# A nanobody against the conjugal transfer protein TraJ

The surface that this nanobody covered on TraJ, a conjugal transfer protein from Enterobacterales, was a patch of helices and loops, with hydrophobic side chains lying beside charged ones.

Target sequence: MVIIDPIRMEILHKVFPEVNDAQVEVFTLFAFGMTVREISDYRNTKPQAVYKTLKELCTQYGAPSNEALKTLYITRLALHSFLDLRIELLPEL

Starting nanobody: QVQLQESGGGLVQAGGSLRLSCAASGSISGVLSMTWYRQAPGKQREWVATMFSFGLAVYASSVEGRFTLSRDNAKNTVYLQMNSLKPEDTAVYYCNLKSLSGEYWGQGTQVTVSS

Computed backbone of the complex, before any changes:
């Protein structure tokens, strides 16, 4: 199940072209502060499936830990906003 | 540096409604999400609902359809509208804010639902 609208999903795939819809959804929820348990409850899946997705993302992006994925996500999103992509997912500062 | 103030808790009969508020103040920047948790006596703290800074709200299955998050964009405040309350909803409700600078907790507000 995809909770992000099609327009935002299209933008996210420009930022993260290496991943599918489910992976980018988990990535987004995790980067914006949901725990693995909360993501699993929301998606009606087991925490192991969420950990597997995070491990796939770590492998895809060469991240040394799940926490490093959060920094990578936000940084990459911010870079695309600086390059005039108008990404509406970034927090207002 | 970030302070969270919950309000709106109280005693209500089953089937009733309450509206909780969580107001954030202090050195607020880089907010990622604001989350409600609850904890009943003798139970583990449980996730209730999360409002993301980009405007999406997500809910635990136990409250979906009965609880609604909203926010006041100008005031760094989220509201939890709790309808069709059940005795099982009785708990201390905690507000949590996650930002780029850290994680912050309120002190909680008691919600008691009598039958």

In the starting complex, the binder's CDR1 and CDR2 gathered around TraJ's Phe32, while its framework lay against TraJ's Met34, Glu38, Asp41 and Tyr42. Numbering runs sequentially along each chain, without an antibody scheme.

All structures and binding effects here were computed, and none was measured. A script chose the changes to the binder, and each candidate was compared with its parent, the best design up to that point.

## Ser33Met and Lys98Ala

We began with two hydrogen bonds to the target's backbone. Ser33, in CDR1, bonded to TraJ's Phe32, and Lys98, in CDR3, bonded to and rested against TraJ's Gly33.

Together, Ser33Met and Lys98Ala were predicted to impair binding severely, and no reliable complex emerged. Neither new side chain could make those bonds, a plausible cause, though the blame could not be divided.

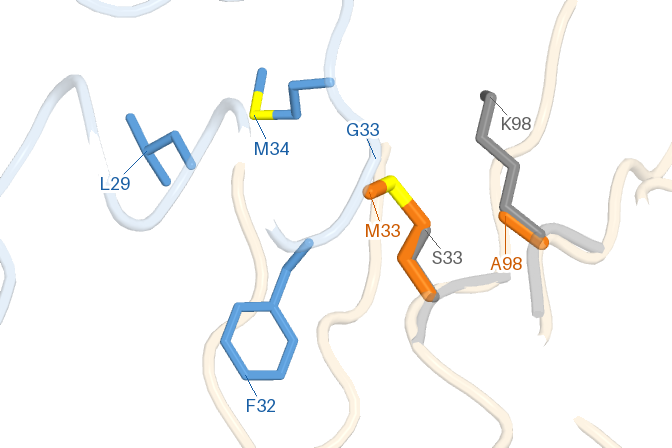
Ser33Met and Lys98Ala laid onto the parent's pose near TraJ's Phe32 and Gly33, with old side chains gray, new ones orange and target residues blue. In every panel, a dashed line is a polar contact in that particular model; the description keeps to bonds found in a majority of the models.

## Gly30Asn and Phe54Asn

Gly30, in CDR1, only grazed TraJ's Pro91, Glu92 and Leu93. Phe54, in CDR2, lay against the target's Thr28, Phe32 and Leu89, and its backbone bonded to Arg8. Both became asparagine.

Predicted affinity was far lower, with the binder's placement uncertain. Losing the large hydrophobic ring was the obvious suspect, but replacing a flexible glycine might also have mattered.

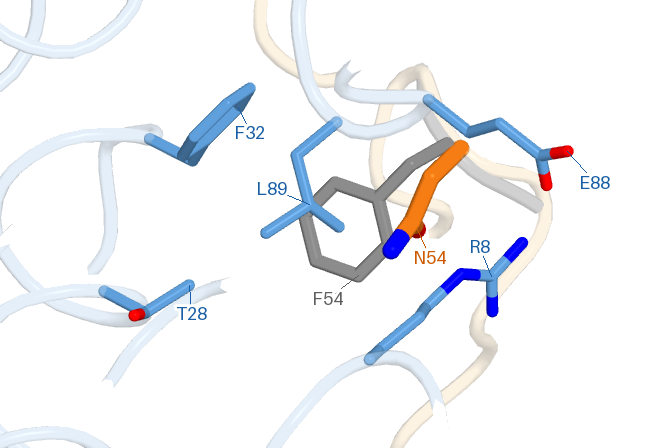
Phe54Asn laid onto the parent's pose, with TraJ's Arg8, Thr28, Phe32 and Leu89.

## Phe54Ile

Here the same ring, which touched TraJ's Thr28, Phe32 and Leu89, gave way to isoleucine alone.

This was predicted to impair binding greatly, again leaving no dependable pose. Hydrophobicity was apparently not enough: a shorter, branched side chain probably could not substitute for a flat aromatic face.

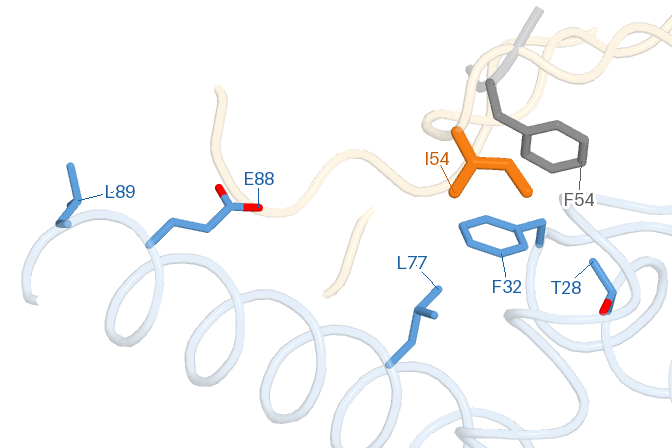
Phe54Ile with TraJ's Thr28, Phe32, Leu77 and Leu89.

## Ser53Tyr and Phe54Lys

Ser53, in CDR2, brushed the target's Phe32 and Pro91. It became tyrosine, while lysine replaced the neighboring ring that sat on TraJ's Thr28, Phe32 and Leu89.

The candidate had much lower predicted affinity and could not be placed with confidence. An aromatic group next door offered no rescue, and the lysine may have been unwelcome near the target's Arg8.

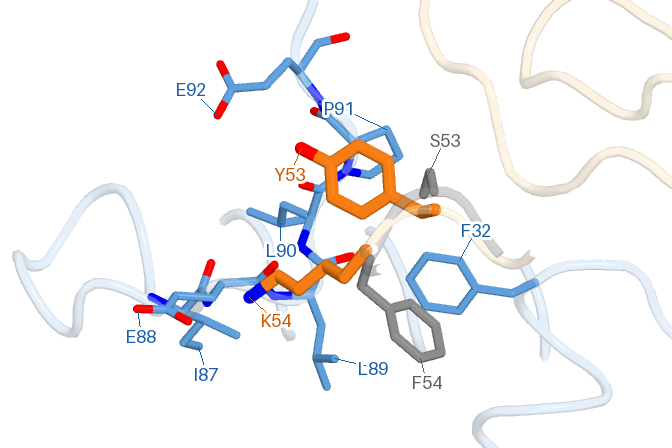
Ser53Tyr and Phe54Lys laid onto the parent's pose, with TraJ's Phe32, Leu89, Leu90 and Pro91.

## Tyr59Ile

Tyr59, at the end of CDR2, made only glancing contact with TraJ's Tyr42.

Isoleucine there was predicted to improve binding, and this candidate became the parent. Ile59 was just as peripheral, but the binder's framework Ser61 gained a hydrogen bond to the target's Asp41. The benefit may therefore have been indirect, through a small adjustment of the nearby chain.

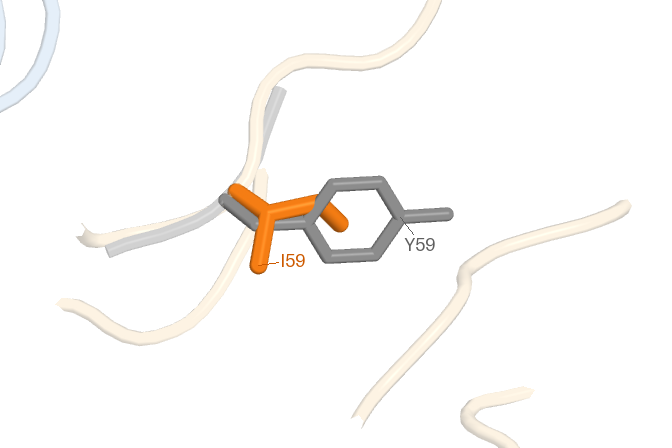
Tyr59Ile, with no target residue close enough to be drawn.

## Ser33Asn and Phe52Ile

Ser33 bonded to the backbone of TraJ's Phe32, while Phe52, in CDR2, spread across the target's Ile3, Leu29, Phe32 and Met34.

With Ser33Asn and Phe52Ile, predicted affinity was higher, and both were carried forward alongside Ile59. Asn33 kept the backbone bond, and Ile52 touched only Phe32 and Met34. Around them, the binder's Thr50 reached TraJ's Met34, Ser53 settled on Phe32, and Phe54 reached Leu12. The binder's Tyr37 and Lys98 lost their packing but kept their hydrogen bonds.

A smaller residue at 52 perhaps let CDR2 seat more closely, though neither change could claim the credit alone.

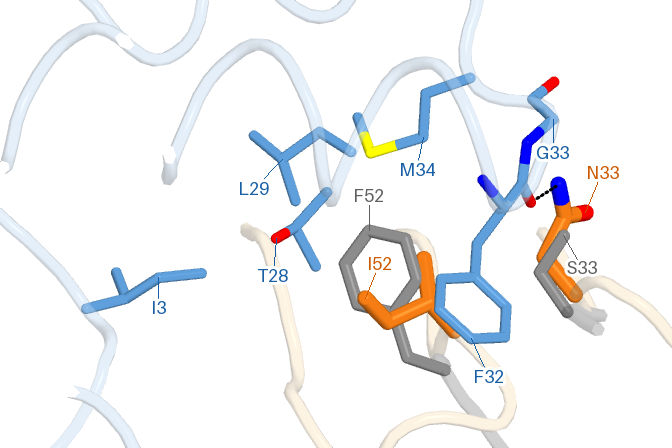
Ser33Asn and Phe52Ile with TraJ's Ile3, Leu29, Phe32 and Met34.

## Phe54Glu

In this parent, Phe54 nestled among the target's Arg8, Leu12, Thr28, Phe32 and Leu90.

Glutamate in its place was predicted to impair binding, so the ring stayed. Glu54 touched only Phe32 and formed no salt bridge with Arg8. This largely nonpolar site seemed to value filling over charge pairing.

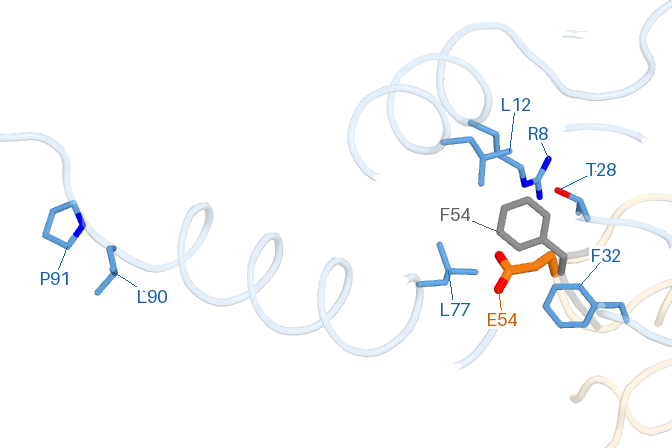
Phe54Glu with TraJ's Arg8, Leu12, Thr28, Phe32 and Leu90.

## Ser53Ala and Ile59Tyr

Ser53 now rested on TraJ's Phe32, and Ile59 skimmed Tyr42. This candidate removed the serine's hydroxyl and restored the original tyrosine.

Its predicted affinity was lower. Both positions kept their contacts, and the binder's Val58 even reached the target's Ile3, so the contacts did not explain the drop. The result agreed with the earlier preference for Ile59, but left alanine's effect unresolved.

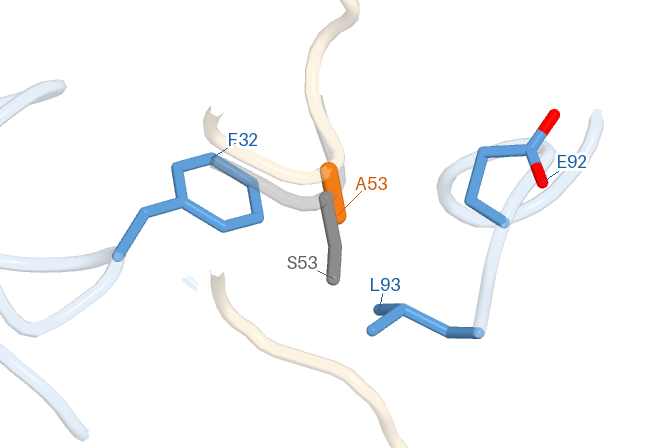
Ser53Ala with TraJ's Phe32, Glu92 and Leu93.

## Leu56Glu

Leu56, in CDR2, lay against Ile3, Ile4 and Arg8 near the target's N-terminus.

The change to glutamate was predicted to impair binding. Glu56 still touched both isoleucines and bonded to the backbone of Ile4, but lost Arg8. The binder's Phe54 traded TraJ's Thr28 for Leu77, and its Arg71 came close to the like-charged Arg8. One new hydrogen bond probably could not pay for that repulsion and for a charge among hydrophobic residues.

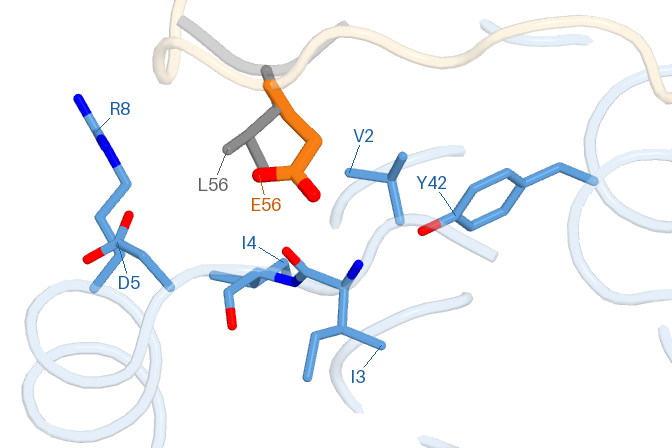
Leu56Glu with TraJ's Ile3, Ile4, Asp5 and Arg8.

## Leu32Ile and Ser53Arg

The binder's Leu32, in CDR1, and Ser53 both leaned on TraJ's Phe32.

Changing them to isoleucine and arginine left predicted affinity far lower, with no trustworthy pose. Branching near the backbone at 32, or a long charged side chain at 53, could have disturbed the fit around that ring.

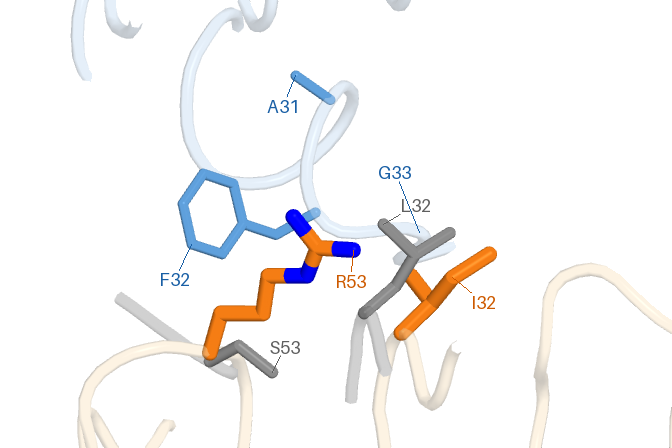
Leu32Ile and Ser53Arg with TraJ's Ala31, Phe32 and Gly33.

## Leu32Ile and Leu56Phe

Next, Leu32Ile was paired with Leu56Phe. The two leucines had touched the target's Phe32 and its Ile3, Ile4 and Arg8, respectively.

The pair was predicted to impair binding sharply. Yet Ile32 kept its contact, and Phe56 kept all of leucine's while adding TraJ's Thr28, so the contacts gave no explanation. Leu32Ile had now appeared in two large losses, which made it suspect, although it was never tested alone.

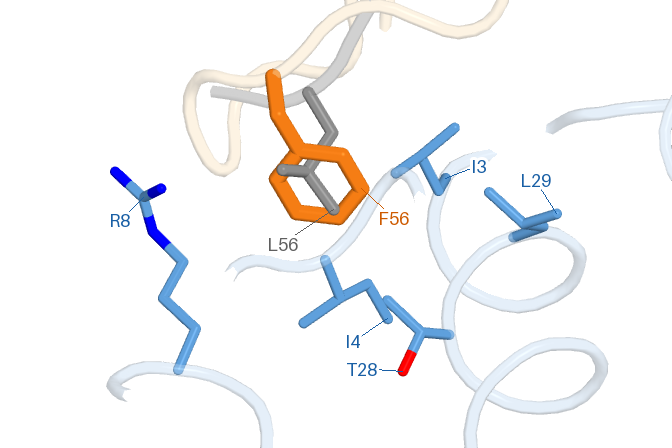
Leu56Phe with TraJ's Ile3, Ile4, Arg8 and Thr28.

## Ser53Leu

This candidate changed only Ser53, the small polar residue against TraJ's Phe32.

With leucine, predicted affinity was lower. Leu53 touched the same ring and found no new partner. Serine may simply have suited the shape of the CDR2 turn better, although the contacts could not show this.

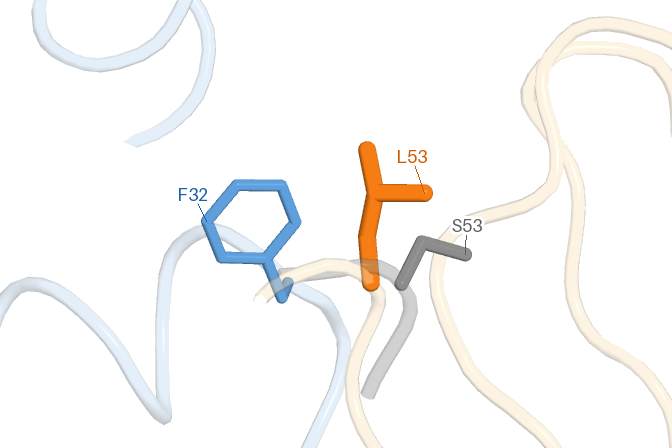
Ser53Leu beside TraJ's Phe32.

## Ile52Phe and Leu56Phe

Ile52 sat on the target's Phe32 and Met34, and Leu56 on Ile3, Ile4 and Arg8. Both became phenylalanine.

The two rings were predicted to impair binding, and the pose shifted. Phe52 regained TraJ's Leu29, but Phe56 held only Ile3. The binder's Tyr37 and Lys98 recovered their packing, while Thr50 lost the target's Met34, Ser53 lost Phe32, and Phe54 lost Arg8. This largely reversed the earlier rearrangement, suggesting that added bulk hindered the seating of CDR2.

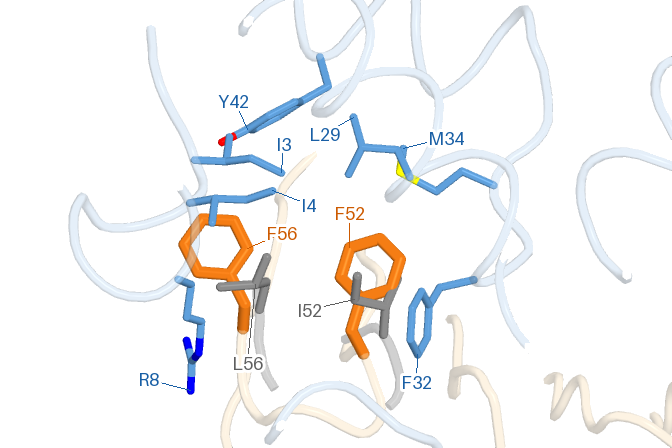
Ile52Phe and Leu56Phe with TraJ's Ile3, Leu29, Phe32 and Met34.

## Asn33Asp and Ile52Val

Asn33 bonded to the backbone of TraJ's Phe32, and Ile52 covered Phe32 and Met34.

Aspartate and valine looked like close substitutes, yet predicted affinity was much lower and the pose was unresolved. Aspartate normally cannot donate a side-chain hydrogen bond, and valine offers less nonpolar surface. Either could have been responsible.

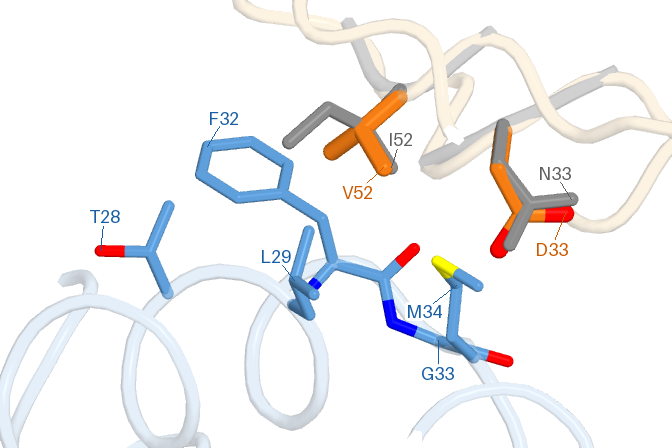
Asn33Asp and Ile52Val laid onto the parent's pose, with TraJ's Phe32, Gly33 and Met34.

## Phe54Ser

Serine replaced the ring that sat among the target's Arg8, Leu12, Thr28, Phe32 and Leu90.

The change was predicted to impair binding. Ser54 barely reached Arg8, and the binder's Leu56 lost TraJ's Ile4. Like the other replacements here, serine presumably left the site poorly filled.

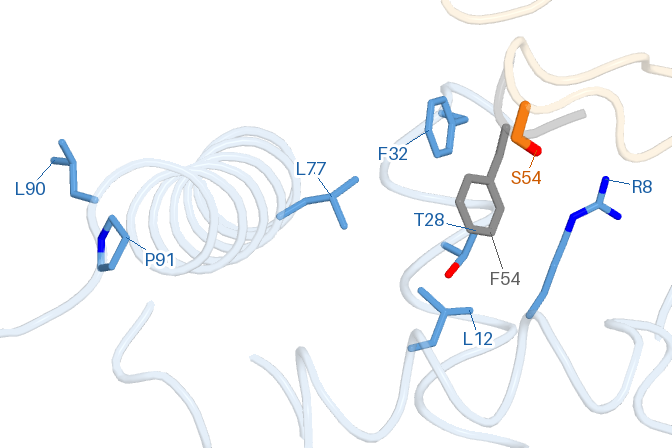
Phe54Ser with TraJ's Arg8, Leu12, Thr28, Phe32 and Leu90.

## Ile52Ser

Ile52, spanning TraJ's Phe32 and Met34, was changed to serine on its own.

Predicted affinity was far lower. Ser52 still touched Phe32 but no longer reached Met34, suggesting that this position needed enough hydrophobic bulk to bridge the two.

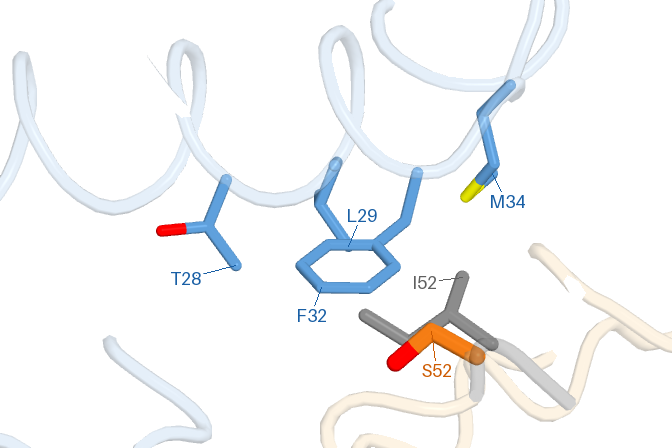
Ile52Ser with TraJ's Leu29, Phe32 and Met34.

## What TraJ wanted from a binder

The best design carried Ser33Asn, Phe52Ile and Tyr59Ile. Its predicted affinity was far higher than the starting nanobody's, and its interface was modelled with confidence.

Final nanobody: QVQLQESGGGLVQAGGSLRLSCAASGSISGVLNMTWYRQAPGKQREWVATMISFGLAVIASSVEGRFTLSRDNAKNTVYLQMNSLKPEDTAVYYCNLKSLSGEYWGQGTQVTVSS

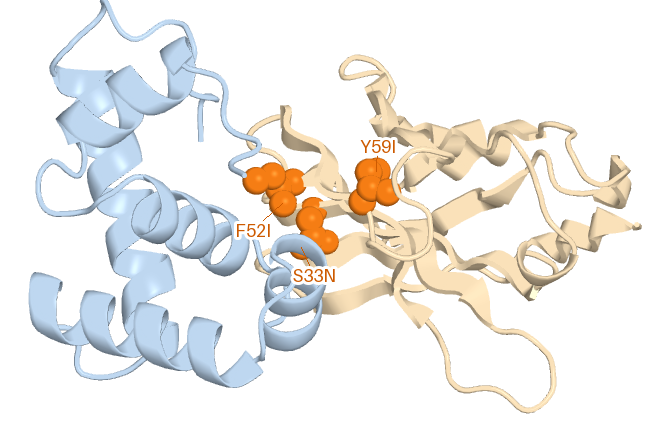
The whole final complex, with TraJ pale blue, the binder pale orange, and side chains that differ from the start as orange spheres.

The predictions favored a close hydrophobic fit around TraJ's Phe32 and Met34. On the binder, that meant an aromatic ring at 54, a medium-sized isoleucine at 52, leucines at 32 and 56, and a small serine at 53. Isoleucine was preferred to tyrosine at 59, probably for indirect reasons.

Polar contacts framed this core. A neutral hydrogen-bond donor at 33 and Lys98 held the target's backbone, while Tyr37 and Ser61 bonded to its Glu38 and Asp41. The binder's Trp47, Thr50 and Val58 covered Met34, although their importance went untested.

The predictions argued against giving up Phe54, shrinking 52 to serine, enlarging 53, or putting an acid at 56. Extra rings at 52 and 56, Ile32 and Asp33 also fared poorly, but only in combinations, so those warnings were less certain.